A minibinder for a Perkinsela leucine-rich repeat protein

The target is a leucine-rich repeat protein from Perkinsela sp. CCAP 1560/4, or possibly one domain of it: MKRLKMVYNALTGTIKLGDLPEKMENLDISGNQLTGSLDLDALPGAMRYVGLGDNKFTGEISLDHLPEGLRSLYISKNRLCGTVGFRSLPQTLDSLELATNSFEGSLDLTRLPASLETLHVFNNGFSGTVDISHIPPSLQRLIASTNKLTGTVRVPPGVNCSFNGNEDLTVEII

The starting design is a minibinder of 68 residues: GLEEIIKEAKENGIDQEVILDDDELIFRVRDNKEIFDPDSPEDQKTFEELNKRMYEELLKILKEKKNQ

Co-folded model of the target and the binder:
């Protein structure tokens, strides 16, 4: 079984990602009322698209062992928390959507994969300084608005990004 | 099974659709406006209970297919 889709059905309960078929490539269970924690390390190795957004998932996650063929991860609009690392993302990843959660800690964007086109991390509690001098040329959209970022971020010409709503952040266009 | 849940849902104005083959599992609800009122708390509770039962059956199928 390669594809599972159960979106916008008011589903309650949990999901064990380790119980998914090993050949699964597409999971979309977005727009439900699912709860509990997510173990992204248990995702099947064949996974290419993971849609878990707009649910009630809680707890911490790790992005350090995502499937090597993963193209899209959508987990926006949940109740996820803790810190998140961006240094071990798969080289196939083109879209990463973590917006509207309770994530905290730093945004280390110096090691993003060359394939990445979209990074949404807005509406979280990300803090500290941010360095976007090493973003990949493929990146079409970087939205980090409404966080707790500080210091000065230097924005190169042609980068489509937003840092609005970081009260103590200075944005310097260069 | 699945057929029994689908039949019970239809009797309550809830048209559950399951596409299940070797490659896909898709669950969705098609609107049935004749007897289901989405603004009724009772109809919403019935909708949620039947969809939860379907979800539990579909999770069993996914787990059975884990190594296939």
């Amino acid at each position: 079984m390669k594809r599972l889709k159960m979106v916008y059905n008011a589903l309650t309960g949990t999901i064990k990602l380790g119980d998914l078929p090993e050949k699964m490539e597409n999971l979309d269970i977005s727009g439900n009322q699912l709860t509990g924690s997510l173990d992204l390390d248990a995702l099947p190795g064949a996974m290419r698209y993971v849609g878990l957004g707009d649910n009630k998932f809680t707890g911490e996650i790790s992005l350090d062992h995502l499937p090597e063929g993963l193209r899209s991860l959508y987990i926006s609009k949940n109740r996820l928390c803790g810190t998140v690392g961006f240094r071990s993302l798969p080289q196939t990843l083109d879209s990463l959507e973590l917006a509207t959660n309770s994530f905290e800690g730093s945004l280390d964007l110096t090691r993003l994969p060359a394939s990445l086109e979209t990074l949404h991390v807005f509406n979280n509690g990300f803090s500290g300084t941010v360095d976007i001098s090493h973003i990949p040329p493929s990146l079409q959209r970087l939205i980090a608005s409404t966080n707790k970022l500080t210091g000065t971020v230097r924005v190169p010409p042609g980068v489509n990004c937003s840092f609005n709503g970081n009260e103590d952040l200075t944005v310097e266009i260069i | 099974g699945l057929e029994e849940i689908i039949k019970e849902a239809k009797e309550n104005g809830i048209d559950q659709e399951v596409i299940l083959d070797d490659d896909e599992l898709i669950f969705r609800v098609r609107d049935n406006k004749e007897i289901f009122d989405p603004d009724s708390p009772e109809d919403q509770k019935t909708f949620e209970e039947l969809n939860k039962r379907m979800y539990e059956e579909l999770l069993k199928i996914l787990k059975e297919k884990k190594n296939q």

The site lies near the target's N terminus. The binder's second strand and the loop before it pair with target Met1 to Lys5 through backbone hydrogen bonds, and binder Glu24 forms a salt bridge with target Arg3. From that strand, Leu25 and Phe27 reach toward target Met1, Leu4, Met6 and Asn9. The binder's second helix lies alongside, setting Tyr55 against target Met6, Leu11 and Leu34, and Leu62 against target Leu4 and Pro21. All structures and outcomes here are computed predictions, not laboratory measurements. Each variant is made from, and compared with, the best design so far, called the baseline.

Q16Y gives a better predicted binder. Position 16, in the binder's first strand, has no steady target contact as either glutamine or tyrosine. Elsewhere, binder Val29 gains contact with target Asn9, and binder Tyr55 with target Thr12 and Gly13. The effect may be indirect, perhaps through tyrosine's preference for strands. This variant becomes the baseline.

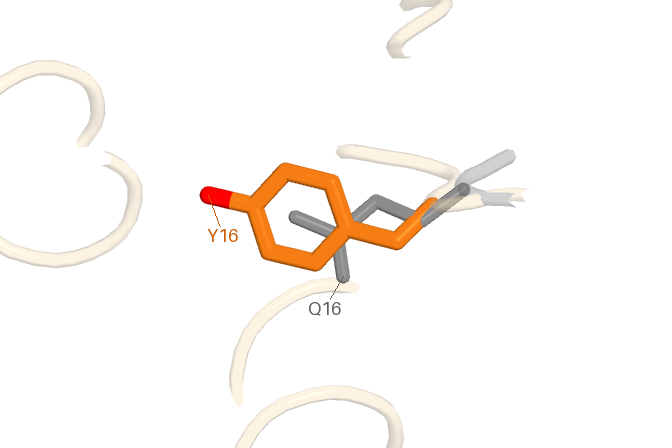
Q16Y, with the old side chain gray and the new one orange; target residues, otherwise blue, are too distant to appear. In every panel, a dashed line is a polar contact in that particular model; the text goes by what most predictions agree on, which may be fewer bonds.

E17Y+D31L+K65R is also expected to help. Binder strand positions 17 and 31 have no steady target contact before or after, and Arg65 rests against target Met1 as the lysine did. Binder Tyr55 adds packing against target Thr14, while binder Ile26 draws back from target Lys5. No single mutation can be credited, and all three are carried into the baseline.

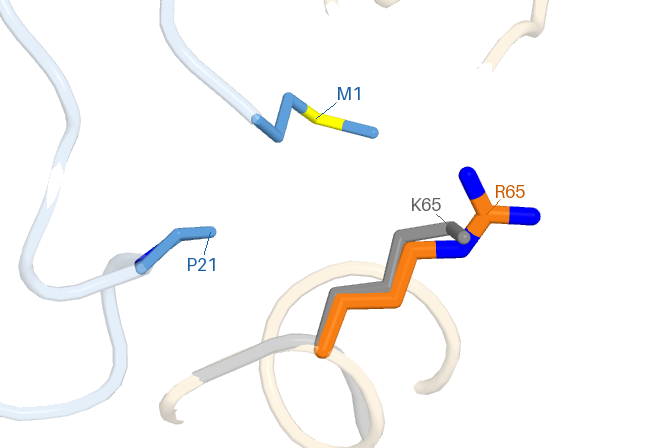
K65R beside target Met1 and Pro21.

L59S makes a poorer predicted binder. Leu59, in the binder's second helix, only grazes target Thr14, and serine has no lasting contact. So small a loss hardly explains the result; leucine may also support the helix, which serine favors less.

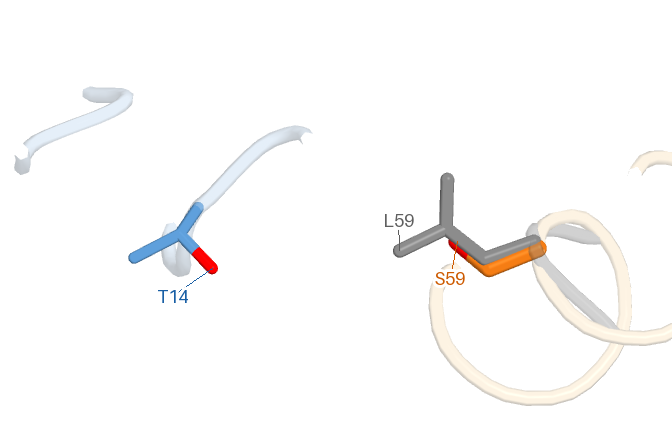
L59S beside target Thr14.

D22L leaves predicted binding about the same and is not kept. This binder loop residue hydrogen-bonds to target Met1 from backbone to backbone, a bond that leucine preserves and that probably depends little on the side chain.

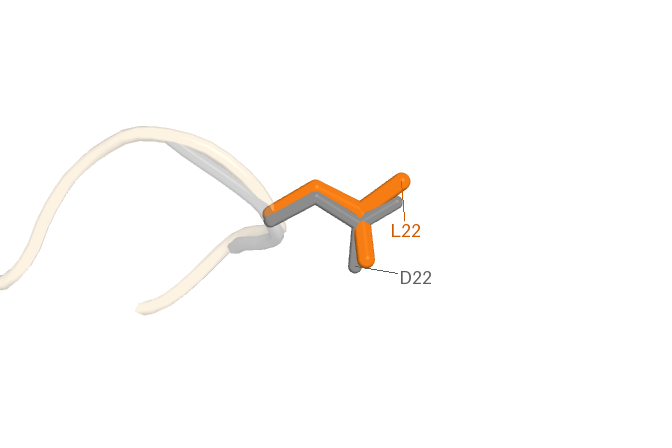
D22L, with no target residue near enough to draw.

L20I+R28T+L59Q is expected to hurt. Binder positions 20 and 28 remain at the fringe of target Met1 and Asn9, respectively. Gln59 gains a hydrogen bond to the backbone of target Thr14, and binder Leu25 reaches target Met6, but binder Tyr55 loses its packing along target Thr12 to Thr14. A cost for replacing Leu59 with a polar residue would agree with L59S, though the other mutations may contribute.

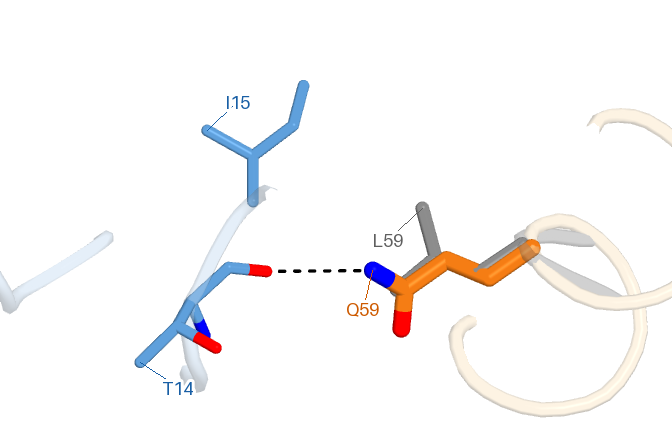
L59Q beside target Thr14 and Ile15.

L62S yields a far poorer predicted binder. In the baseline, this helix leucine sits among target Met1, Leu4 and Pro21; with serine, the binder cannot be placed reliably. A small polar side chain presumably leaves that hydrophobic patch unfilled.

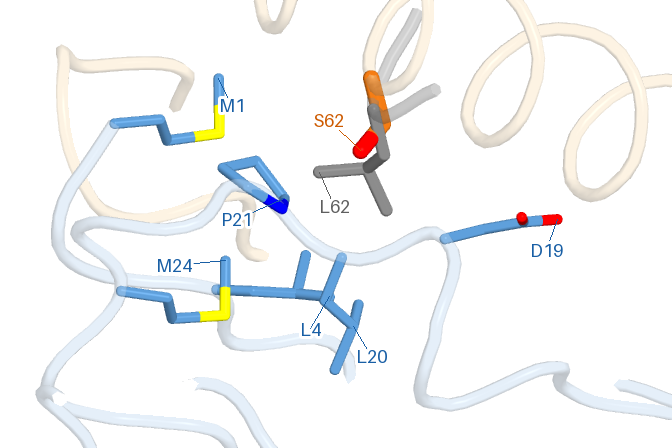
L62S laid onto the baseline's pose, with target residues including Met1, Leu4 and Pro21.

With F27A, the design is a poorer predicted binder. Alanine keeps the strand's backbone hydrogen bonds to target Lys5 and Asn9 and still meets target Met6, but loses the ring's packing against target Asn9 and Leu11. Side-chain bulk thus seems to add something beyond strand pairing.

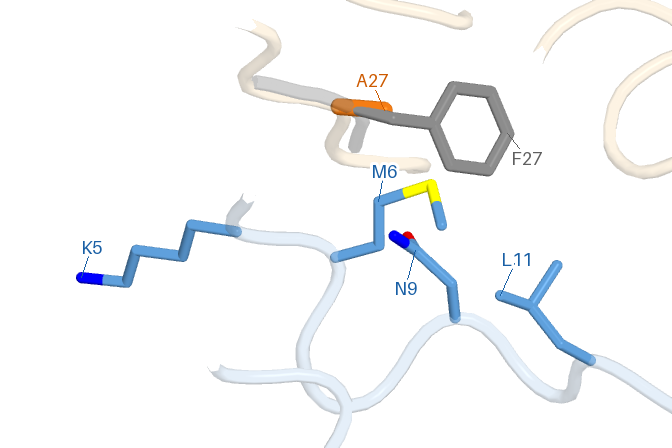
F27A among target Lys5, Met6, Asn9 and Leu11.

L25M+I26L+R65Q is expected to make little difference, so the baseline stands. Binder Met25 retains leucine's backbone bonds and its contacts with target Met1 and Leu4, adding target Met6. Binder position 26 still only skims target Lys5, and Gln65 touches target Pro21 as well as Met1. Gains and losses elsewhere may offset each other, but methionine appears an acceptable hydrophobic substitute at 25.

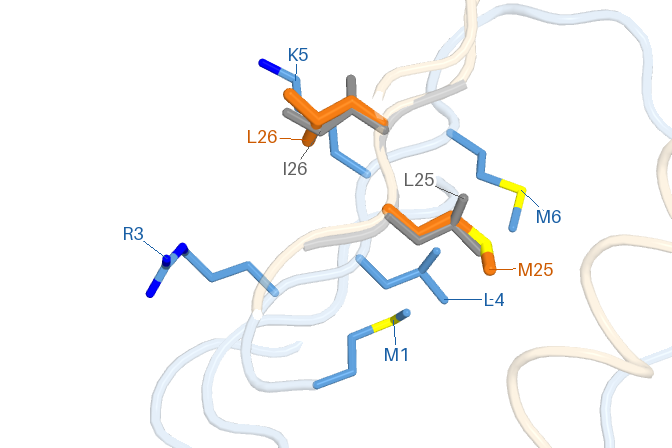
L25M+I26L beside target Met1 and Arg3 to Met6.

F27L+Y55L+Q68R is expected to hurt. Binder Leu27 keeps the partners of phenylalanine, and the terminal residue 68 stays marginal. The main change is at binder position 55. Tyrosine spans target Met6, Leu11 to Thr14 and Leu34 and hydrogen-bonds to the Thr14 backbone, whereas leucine meets only target Gly13. Losing the large ring and its hydroxyl is the likeliest cause, although this variant does not isolate it.

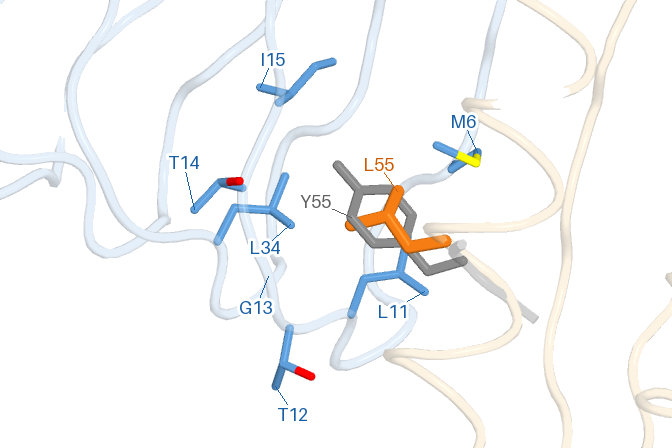
Y55L among target Met6, Leu11 to Ile15 and Leu34.

K66R is neutral for predicted binding and is set aside. In the binder's terminal loop, arginine reproduces lysine's hydrogen bonds to the backbone of target Gly18 and Glu22 and its contact with target Asp19. Either long, positive side chain seems to suit this acidic neighborhood.

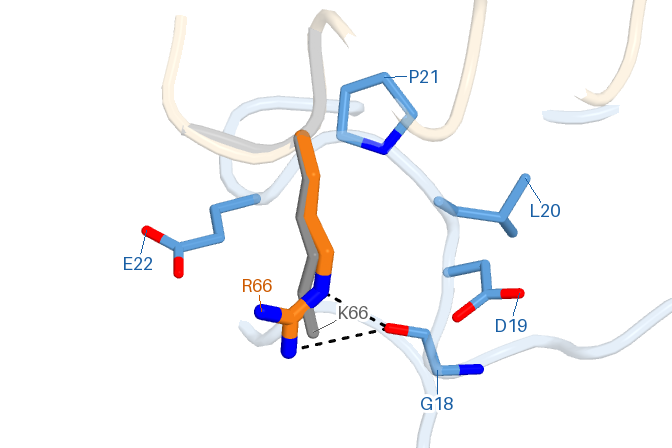
K66R alongside target Gly18 to Glu22.

L25E+Y55A+K66A is a far poorer predicted binder, and no dependable bound arrangement emerges. The mutations put a charge where binder Leu25 met target Met1 and Leu4, remove the Tyr55 ring, and shorten the side chain next to target Asp19. Each could plausibly do harm, but their shares cannot be separated.

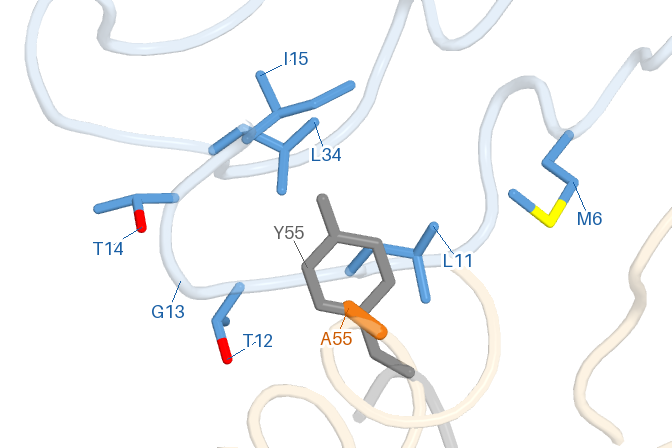
Y55A with target Met6, Leu11 to Ile15 and Leu34.

L25Q+L58V+Q68S is likewise expected to hurt greatly. Binder Gln25 maintains its strand pairing but loses target Leu4. Nearby, binder Asp23 loses its backbone bond to target Lys2, and binder Phe27 its contact with target Leu11. Since binder Val58 still meets target Met6 and Ser68 remains peripheral, polarity at 25 is a reasonable suspect, though valine could also unsettle the helix.

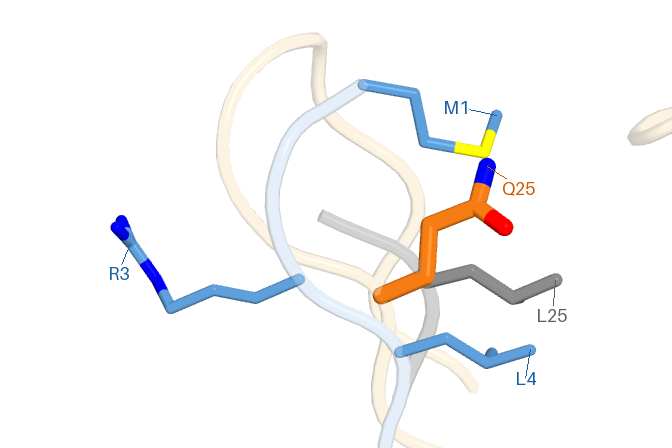
L25Q beside target Met1, Arg3 and Leu4.

Q68N leaves the prediction essentially unchanged and is not adopted. Either amide at the binder's C terminus merely brushes target Met1 and Lys23, so there is probably little to gain or lose.

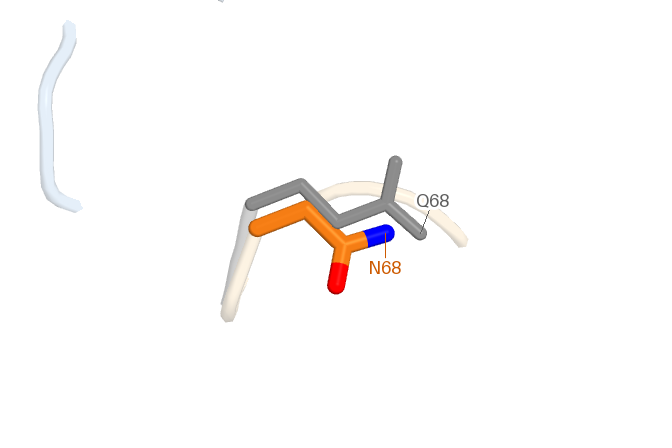
Q68N, with no target residue within drawing range.

R65N is a comparable predicted binder, and arginine stays. The shorter asparagine, at the end of the binder's helix, trades packing against target Met1 for faint contact with Met1 and Pro21. Binder Leu62 also loses target Met1, as it does with K66R and Q68N, suggesting that this contact is dispensable.

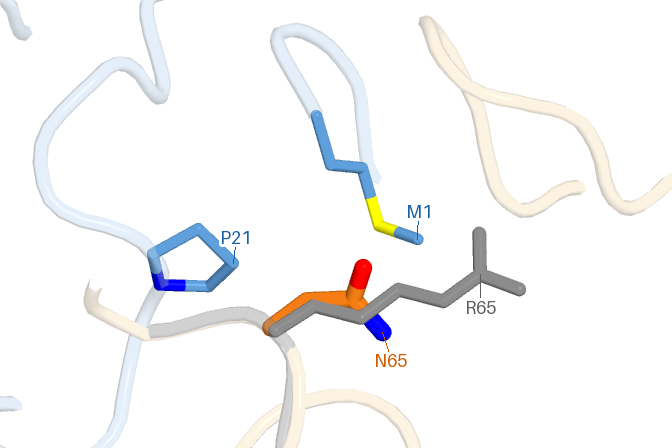
R65N beside target Met1 and Pro21.

V29K is expected neither to help nor to hurt, and is not retained. Lysine preserves this binder strand position's backbone hydrogen bond and packing with target Asn9, perhaps using its aliphatic stem in place of valine.

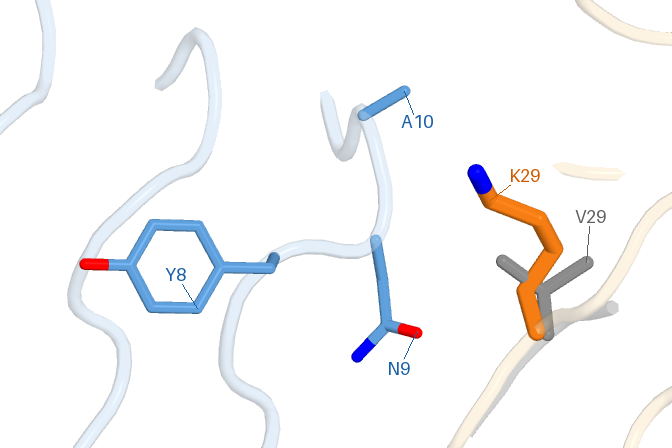
V29K beside target Tyr8, Asn9 and Ala10.

I26D has little effect on predicted binding and leaves the baseline in place. The aspartate on the binder's strand settles against target Lys5, while binder Glu24 loses packing against target Arg3. Although aspartate and lysine carry opposite charges, no new salt bridge appears.

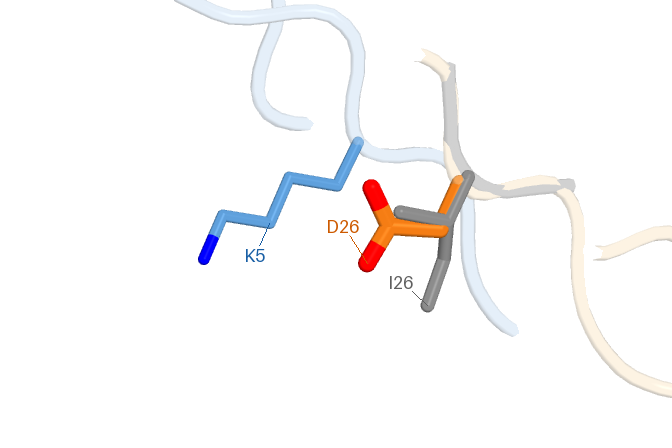
I26D beside target Lys5.

The best design is Q16Y+E17Y+D31L+K65R, a far better predicted binder than the start, with a confidently modelled interface: GLEEIIKEAKENGIDYYVILDDDELIFRVRLNKEIFDPDSPEDQKTFEELNKRMYEELLKILKERKNQ

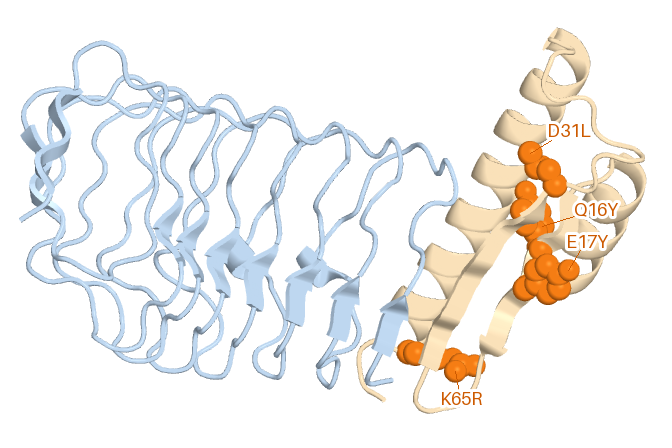
The final complex, with the target pale blue, the binder pale orange and the side chains of Q16Y+E17Y+D31L+K65R as orange spheres.

The predictions favor a binder that pairs its backbone with target Met1 to Lys5 and covers the neighboring hydrophobic surface. On the binder's strand, this means leucine or methionine at 25 and a bulky nonpolar residue such as phenylalanine at 27. On its helix, it means leucine at 62, a supporting leucine at 59 and tyrosine at 55, although the evidence for 25 and 55 comes only from combined mutations. Lysine or arginine serves at 66, and positions 22, 26, 29, 65 and 68 each tolerate some change. The predictions also favor Tyr16 and, as a group, Tyr17, Leu31 and Arg65, possibly for their effects on the binder's own fold. They disfavor small or polar replacements at the main packing positions, even where the backbone hydrogen bonds survive.